The target, an EspG family protein from Pseudonocardiaceae, had the sequence: MRLGDSGWFSLHPGEFFLLWTGLGLGELPPALGVASAGRTSAARARLRDSVDRSLQERGLGTVGEPDRDVAALLEALAASTVRADLEIVTEGGTFRAVGGSGPYGHVTAGFVEDELEIKIGPVSEYTLVSTMFGAVDPLPAGVGSPGNVPVEDYLRACRAGEHGGADAFLDVLRGAGARPVEANTFLRAIRDARSAGRFGVGVDDGAGRWSRASSTVNWVDTAAGRYALRRKDGWVTVTPVDPQRLLGMAEELVGEVAPGRL

The starting binder, a nanobody, had the sequence: QVQLVESGGGLVQPGGSLRLSCAASGFTYINPGETWVRQAPGKGPEWIATIYPDGDTSYADSTKGRFTISRDNAKNTLYLQMTSLKPEDTALYYCARKVFDPDDFRYKIYRGPGTQVTVSS

Folding the sequences together gives this model.
Amino acid sequence: MRLGDSGWFSLHPGEFFLLWTGLGLGELPPALGVASAGRTSAARARLRDSVDRSLQERGLGTVGEPDRDVAALLEALAASTVRADLEIVTEGGTFRAVGGSGPYGHVTAGFVEDELEIKIGPVSEYTLVSTMFGAVDPLPAGVGSPGNVPVEDYLRACRAGEHGGADAFLDVLRGAGARPVEANTFLRAIRDARSAGRFGVGVDDGAGRWSRASSTVNWVDTAAGRYALRRKDGWVTVTPVDPQRLLGMAEELVGEVAPGRL
Amino acid sequence: QVQLVESGGGLVQPGGSLRLSCAASGFTYINPGETWVRQAPGKGPEWIATIYPDGDTSYADSTKGRFTISRDNAKNTLYLQMTSLKPEDTALYYCARKVFDPDDFRYKIYRGPGTQVTVSS
């Protein structure tokens, strides 16, 4: 469906798959999570007939002759050389998004799995990350003090908590030297999480080889607010974050991985 | 390893009640919660309710007030009490567990095979 004059479109996953394949664009963006469809020639043909009717009814052409603006967005995403990815898992389901920047422009696509809906549209180099983060609910920073512990102590505490609950988790962290306030922040973040998010970035080196950042921006949402989680250099850090700080962390990651290209 | 097995489905008349059970093993305290999901023929999965280890619950609007999620920790069993059943409640009902993976800070989802509920005259 054409979404007004914004240059944004709404597609069913089957439409996205057949349009992408029909344009000869190669591998679907893995981070978007769109499945291949039509396991047999007959199933593929029925899907195509259904998709052609659906596209035509909405003025979006057919798989063989797609709307020019839709095709341009798909081609720009396929040709991108910098890609960001976003995954949000909530009680209501999973949202996945990809943002791409390259020679044909800047595009983002978001997939709400439970609604079987992909929204795709143009962005600018300055709004790609913030547009992707539009799917992230504005939640206040979590209660508590930041914490920082060695990875081995964190993982041992998690194993203890699996069997002995909150007290066992806290005992391990405190026994390893974590201050009580730090240990409590870790517990809030990992025990009470109701949703989680992840943002990553990758760059094509110009020869078709992708280099993805080894770290990602990760967060959890709790009744007490949002916490960022990071594993780096043998340490795990938990940090209460508000919406502005979280977006800033994502933009910093892009700047580290793709300086001046997004 | 988490394993989930549902039971308690069957044929029931409109307005009737059923109680579904989900037996779980490998359960951990740091999980974000346990969930009931249903899938009607030809439709996508529909989230129904979640219960967290501290007893907090959340419900979808479509079943709020008619369905109650609960848990017996001693039996490691999840329940869904369904009342005022309608033909549109006919579906495969399965339980799922979203588990937070501390290594990579991601949810993992485990599901059972489901139990059929059919509401018809």

The site spanned target helices bearing Tyr154, Cys158 and Ile190, strands bearing Val89, Ala196 and Leu229, and a loop bearing Glu91. The binder's CDR3 loop lay across helices and strands, CDR1 touched the helical side, and CDR2 met target Glu91 and Arg194. Residues are numbered sequentially along each chain, not by an antibody scheme. All structures and binding outcomes were computed rather than measured.

Trial 1 made three substitutions in CDR3: D103E, F105L and Y107L. The predicted effect was a tighter hold on the target. Binder Asp103 had formed a salt bridge with target Arg231, which Glu103 only grazed. Binder Leu105 kept most of the phenylalanine's packing, including target Tyr154 and Leu229, and its backbone gained a hydrogen bond to target Asn218. Binder Leu107 lost the tyrosine's hydrogen bonds but stayed against target Ser195 and Ala196. The smaller leucines may have let the loop settle better, although no single substitution could be credited. This design became the reference, the running best on which further substitutions were made.

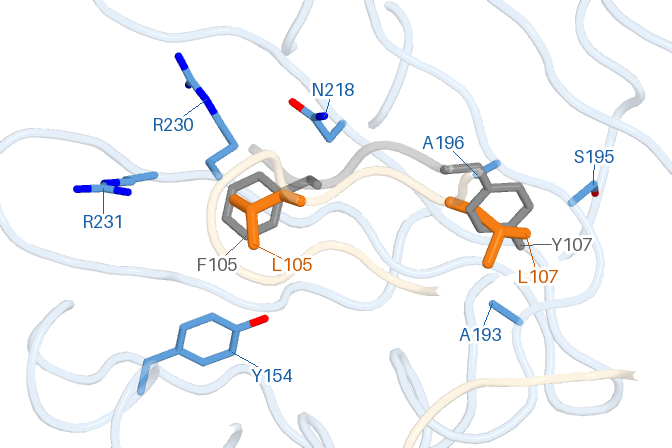
F105L and Y107L near target Tyr154, Ala196 and Asn218, with old side chains gray, new ones orange and target residues blue. Dashes in these pictures mark polar contacts in a single prediction; the text follows the consensus of the predictions, so the two can differ.

Trial 2 combined D54T in CDR2 with K98R and F100N in CDR3. For this binder, the set was predicted to be binding-neutral. Position 54 lost a marginal contact with target Arg191, and binder Arg98 lacked the lysine's salt bridge to target Glu91. Binder Asn100 gave up the phenylalanine's packing against target Leu229 but hydrogen-bonded to the backbone of target Ile190. That bond and new framework contacts may have offset the losses. The reference was unchanged.

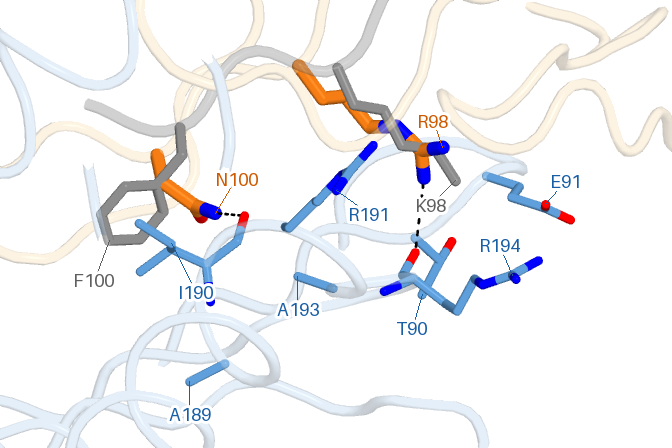
F100N and K98R near target Glu91, Ile190 and Arg194.

In trial 3, the K98I substitution enhanced predicted affinity for the target. Binder Ile98 still rested against target Glu91, but without the lysine's salt bridge or its hydrogen bond to the backbone of target Arg194. Meanwhile, binder Ser58 gained a hydrogen bond to target Glu91, and binder Leu107 reached target Val89. A charged group pays to shed water at an interface, and the lysine's bonds may not have repaid that cost. K98I was carried forward.

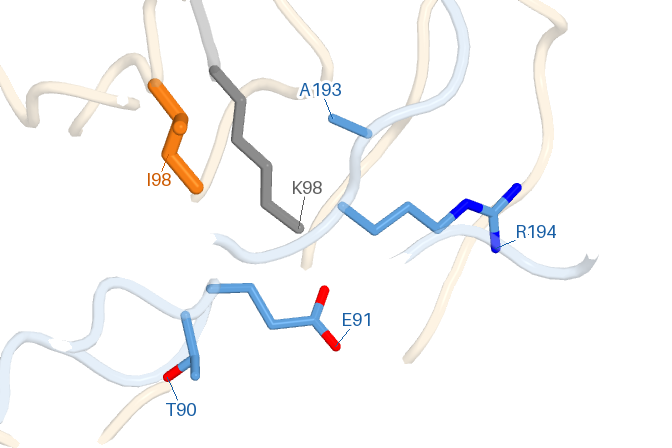
K98I near target Thr90, Glu91 and Arg194.

In trial 4, the sequence containing P53L was predicted to bind more tightly. Neither residue at this CDR2 position made a lasting contact with the target. The gains came in CDR1, where binder Tyr29 packed against target Ile190 and formed hydrogen bonds with target Arg191 and the backbone of target Cys158. Removing a rigid proline may have helped the neighbouring loop adjust, an indirect effect. P53L joined the reference.

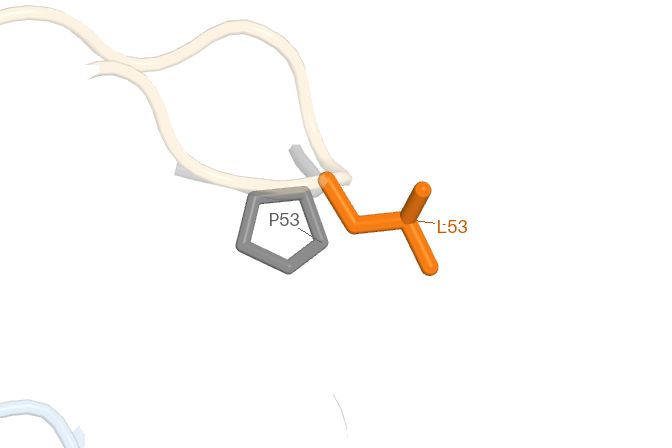
P53L, with the old binder laid onto the new pose and no target residue close enough to draw.

Trial 5 introduced L105N in CDR3, and the modelled hold became looser. Binder Leu105 had lain against target Tyr154, Asn218, Leu229 and Arg230, whereas asparagine kept only Asn218, and the binder shifted. A polar amide was probably a poor match for this partly hydrophobic surface. Leucine was retained.

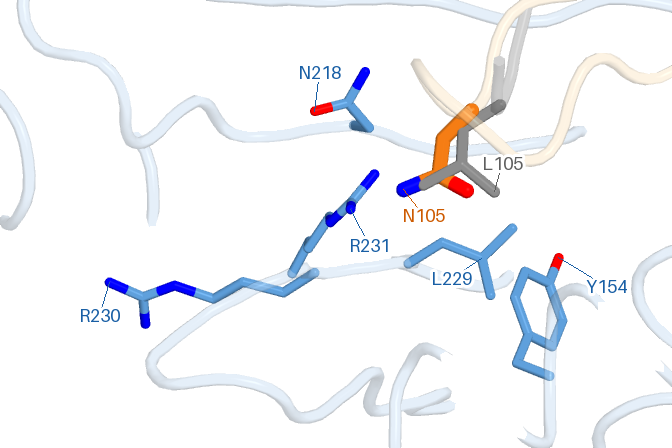
L105N near target Tyr154, Asn218 and Leu229.

In trial 6, S58N in CDR2 was computed to be neutral for binding. Both side chains hydrogen-bonded to target Glu91, and the asparagine's extra packing brought no clear benefit. Either small donor seemed adequate, and the reference kept serine.

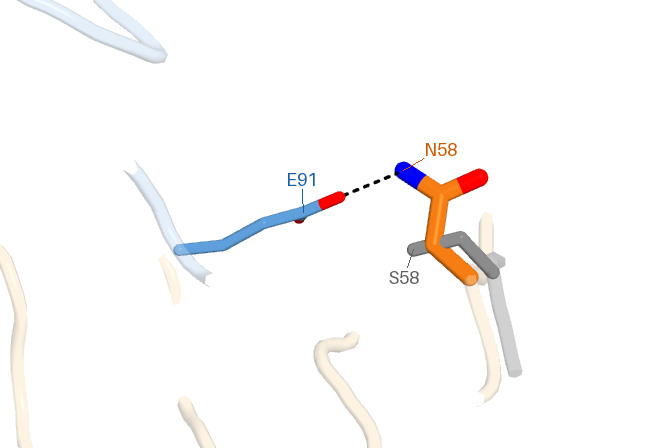
S58N beside target Glu91.

In trial 7, the substitutions Y52F and S58K in CDR2 and R106F in CDR3 together reduced predicted affinity. Binder Phe52 lacked the hydroxyl that had bonded to target Glu91, although binder Lys58 formed a salt bridge with that residue. Binder Phe106 exchanged the arginine's salt bridge to target Glu87 for broader packing, and removed a positive charge from beside target Arg198. The lost polar bonds may have outweighed these gains, but the individual effects could not be separated. None of the three was kept.

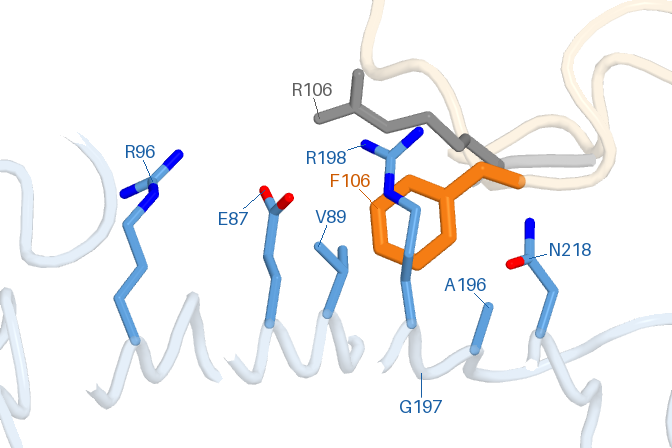
R106F near target Glu87, Val89, Ala196 and Arg198.

In trial 8, the sequence containing P102R was predicted to bind far more loosely. Binder Pro102, in CDR3, had nestled against target Cys158 and Ile190, with its backbone hydrogen-bonded to target Tyr154. Arginine formed a salt bridge with target Glu162, but the Tyr154 and Ile190 contacts disappeared and the binder moved. The new charge pair apparently could not replace that close fit, and proline stayed.

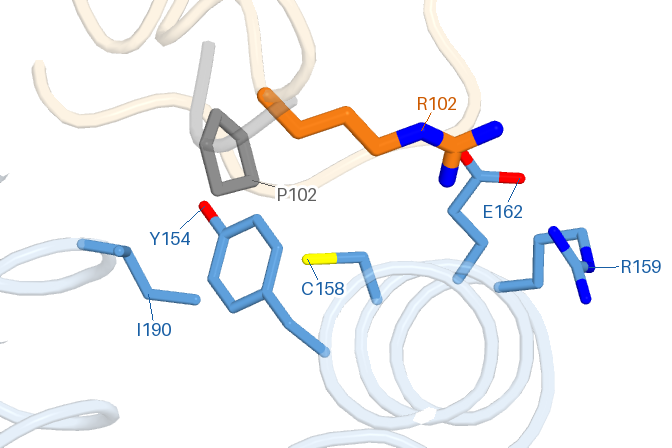
P102R near target Tyr154, Cys158, Glu162 and Ile190.

Trial 9 made P102L, which according to the structural model greatly decreased binding. Leucine touched target Tyr154 and Val236, but the backbone hydrogen bond and the packing against target Cys158 and Ile190 were lost, and the binder again shifted. Since charged and hydrophobic replacements both fared badly, the proline's compact ring and constrained backbone were probably what mattered. The reference stood.

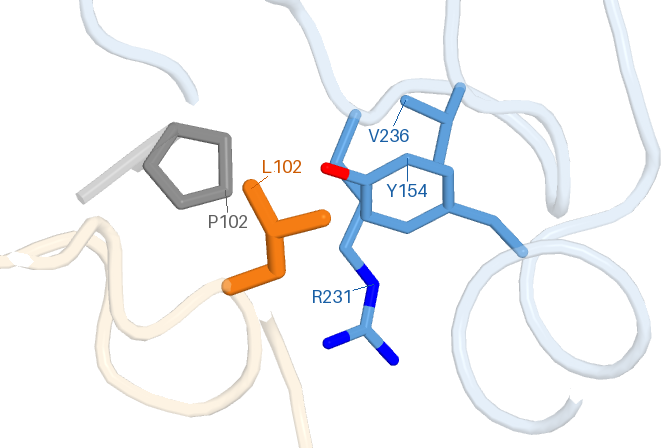
P102L near target Tyr154, Arg231 and Val236, with the old binder laid onto the new pose.

Trial 10 introduced I30L in CDR1, and the predicted hold was looser. Both isomers touched target Ile190, but the adjacent binder Tyr29 lost its hydrogen bond to target Cys158 and its packing against target Leu187 and Ile190. Moving the side chain's branch point may have disturbed its neighbour. Isoleucine was retained.

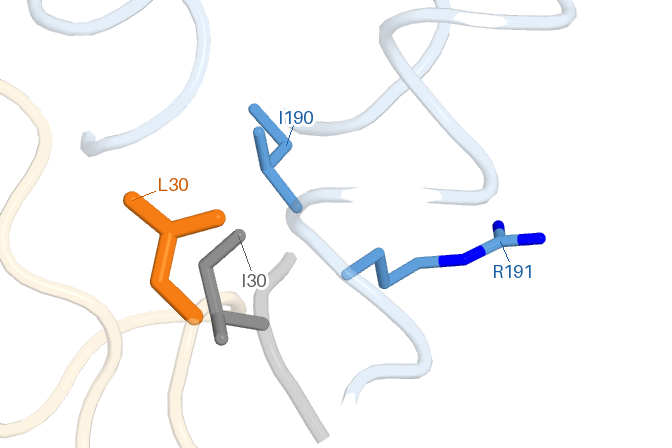
I30L near target Ile190 and Arg191.

In trial 11, L107Q in CDR3 was predicted to hinder binding. Binder Leu107 had covered target Val89, Ser195 and Ala196, whereas glutamine reached only Ala196, and the binder changed position. This strand surface probably offered little to a polar amide. The substitution was discarded.

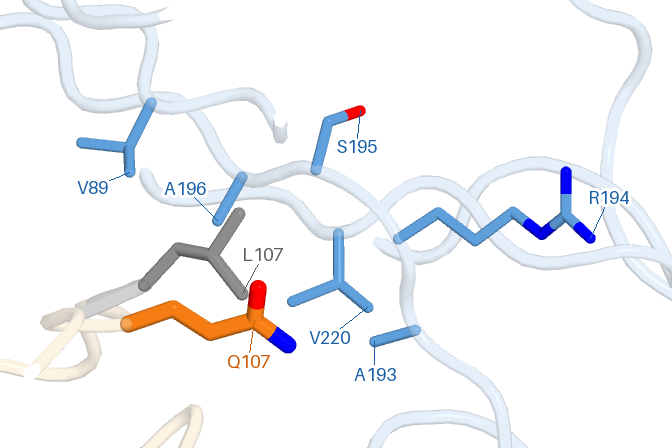
L107Q near target Val89, Ser195 and Ala196.

In trial 12, the L107F substitution sharply reduced computed affinity. Phenylalanine met target Ala193 and Ala196 but left target Val89 and Ser195, while binder Tyr29 lost hydrogen bonds on the helical side. Hydrophobicity alone therefore seemed insufficient, and leucine's shape may have fitted better than a flat ring. The reference kept Leu107.

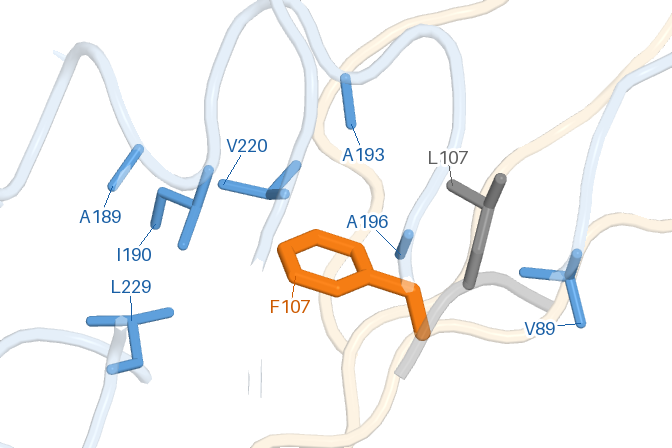
L107F near target Val89, Ala193 and Ala196.

In trial 13, the sequence containing I98R was expected to bind much more loosely. Arginine, like isoleucine, lay against target Glu91, yet it formed no salt bridge, and binder Tyr29 lost contacts with target Cys158, Gly165 and Ala166. As in trial 3, a compact, uncharged side chain appeared preferable. Arginine had been tolerated in trial 2, but there it replaced lysine and came with other substitutions. Isoleucine stayed.

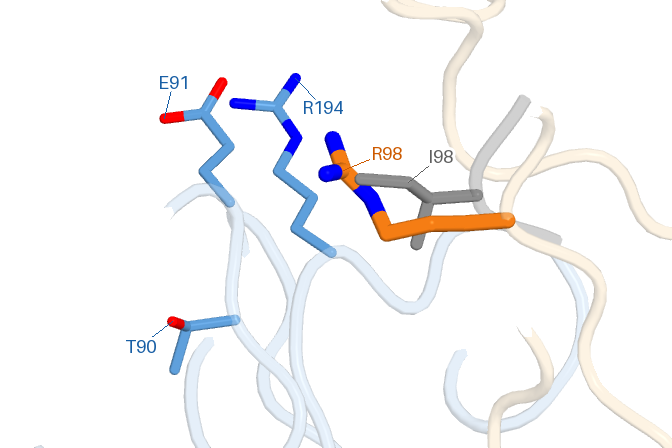
I98R near target Thr90, Glu91 and Arg194.

Trial 14 made E103L in CDR3, which in the structural model greatly decreased binding. Binder Glu103 had packed against target Leu155 and Cys158, close to the like charge of target Glu162. Leucine removed that repulsion, kept Leu155 and gained a backbone hydrogen bond to target Arg231, though it lost Cys158. These local changes did not explain so large a drop, but binder Tyr29 also lost contacts with target Cys158, Ala166 and Phe169. Glutamate was retained.

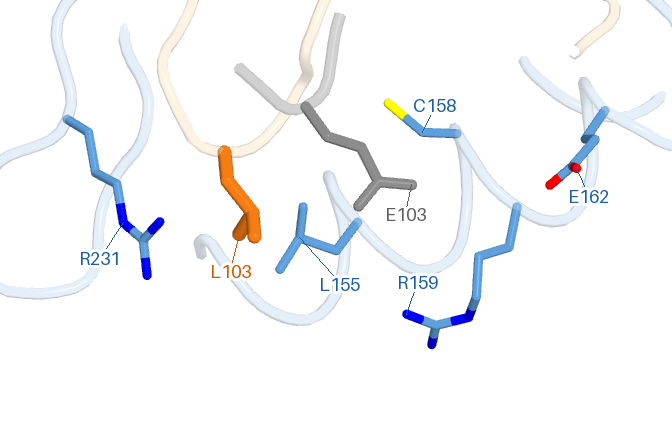
E103L near target Leu155, Cys158, Glu162 and Arg231.

The best design was thus that of trial 4, which carried P53L, K98I, D103E, F105L and Y107L and was predicted to bind far better than the starting nanobody.

Its sequence was: QVQLVESGGGLVQPGGSLRLSCAASGFTYINPGETWVRQAPGKGPEWIATIYLDGDTSYADSTKGRFTISRDNAKNTLYLQMTSLKPEDTALYYCARIVFDPEDLRLKIYRGPGTQVTVSS

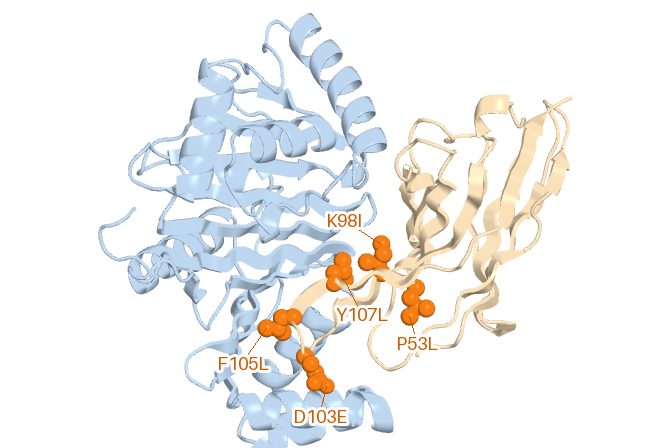
The final complex, with the target pale blue, the binder pale orange and side chains that differ from the start as orange spheres.

Against the target's helices, the predictions favored binder Tyr29 with isoleucine beside it at 30, proline at 102 and glutamate rather than leucine at 103. The hydrogen bond from binder Tyr29 to the backbone of target Cys158 appeared with leucine at 53 and vanished in every variant predicted to bind worse, even when the substitution lay in another loop. Toward the strands, the favored binder had hydrophobic side chains, with phenylalanine at 100 and leucines at 105 and 107. Around target Glu91, it had an uncharged isoleucine at 98 and a small hydrogen-bond donor at 58. Binder Tyr52 and Arg106 supplied polar bonds to target glutamates, although these two, like Phe100, were never varied alone. The predictions argued against replacing binder Pro102, placing amides at 105 or 107, enlarging 107 to phenylalanine, or adding a positive charge merely because an acidic target residue lay nearby.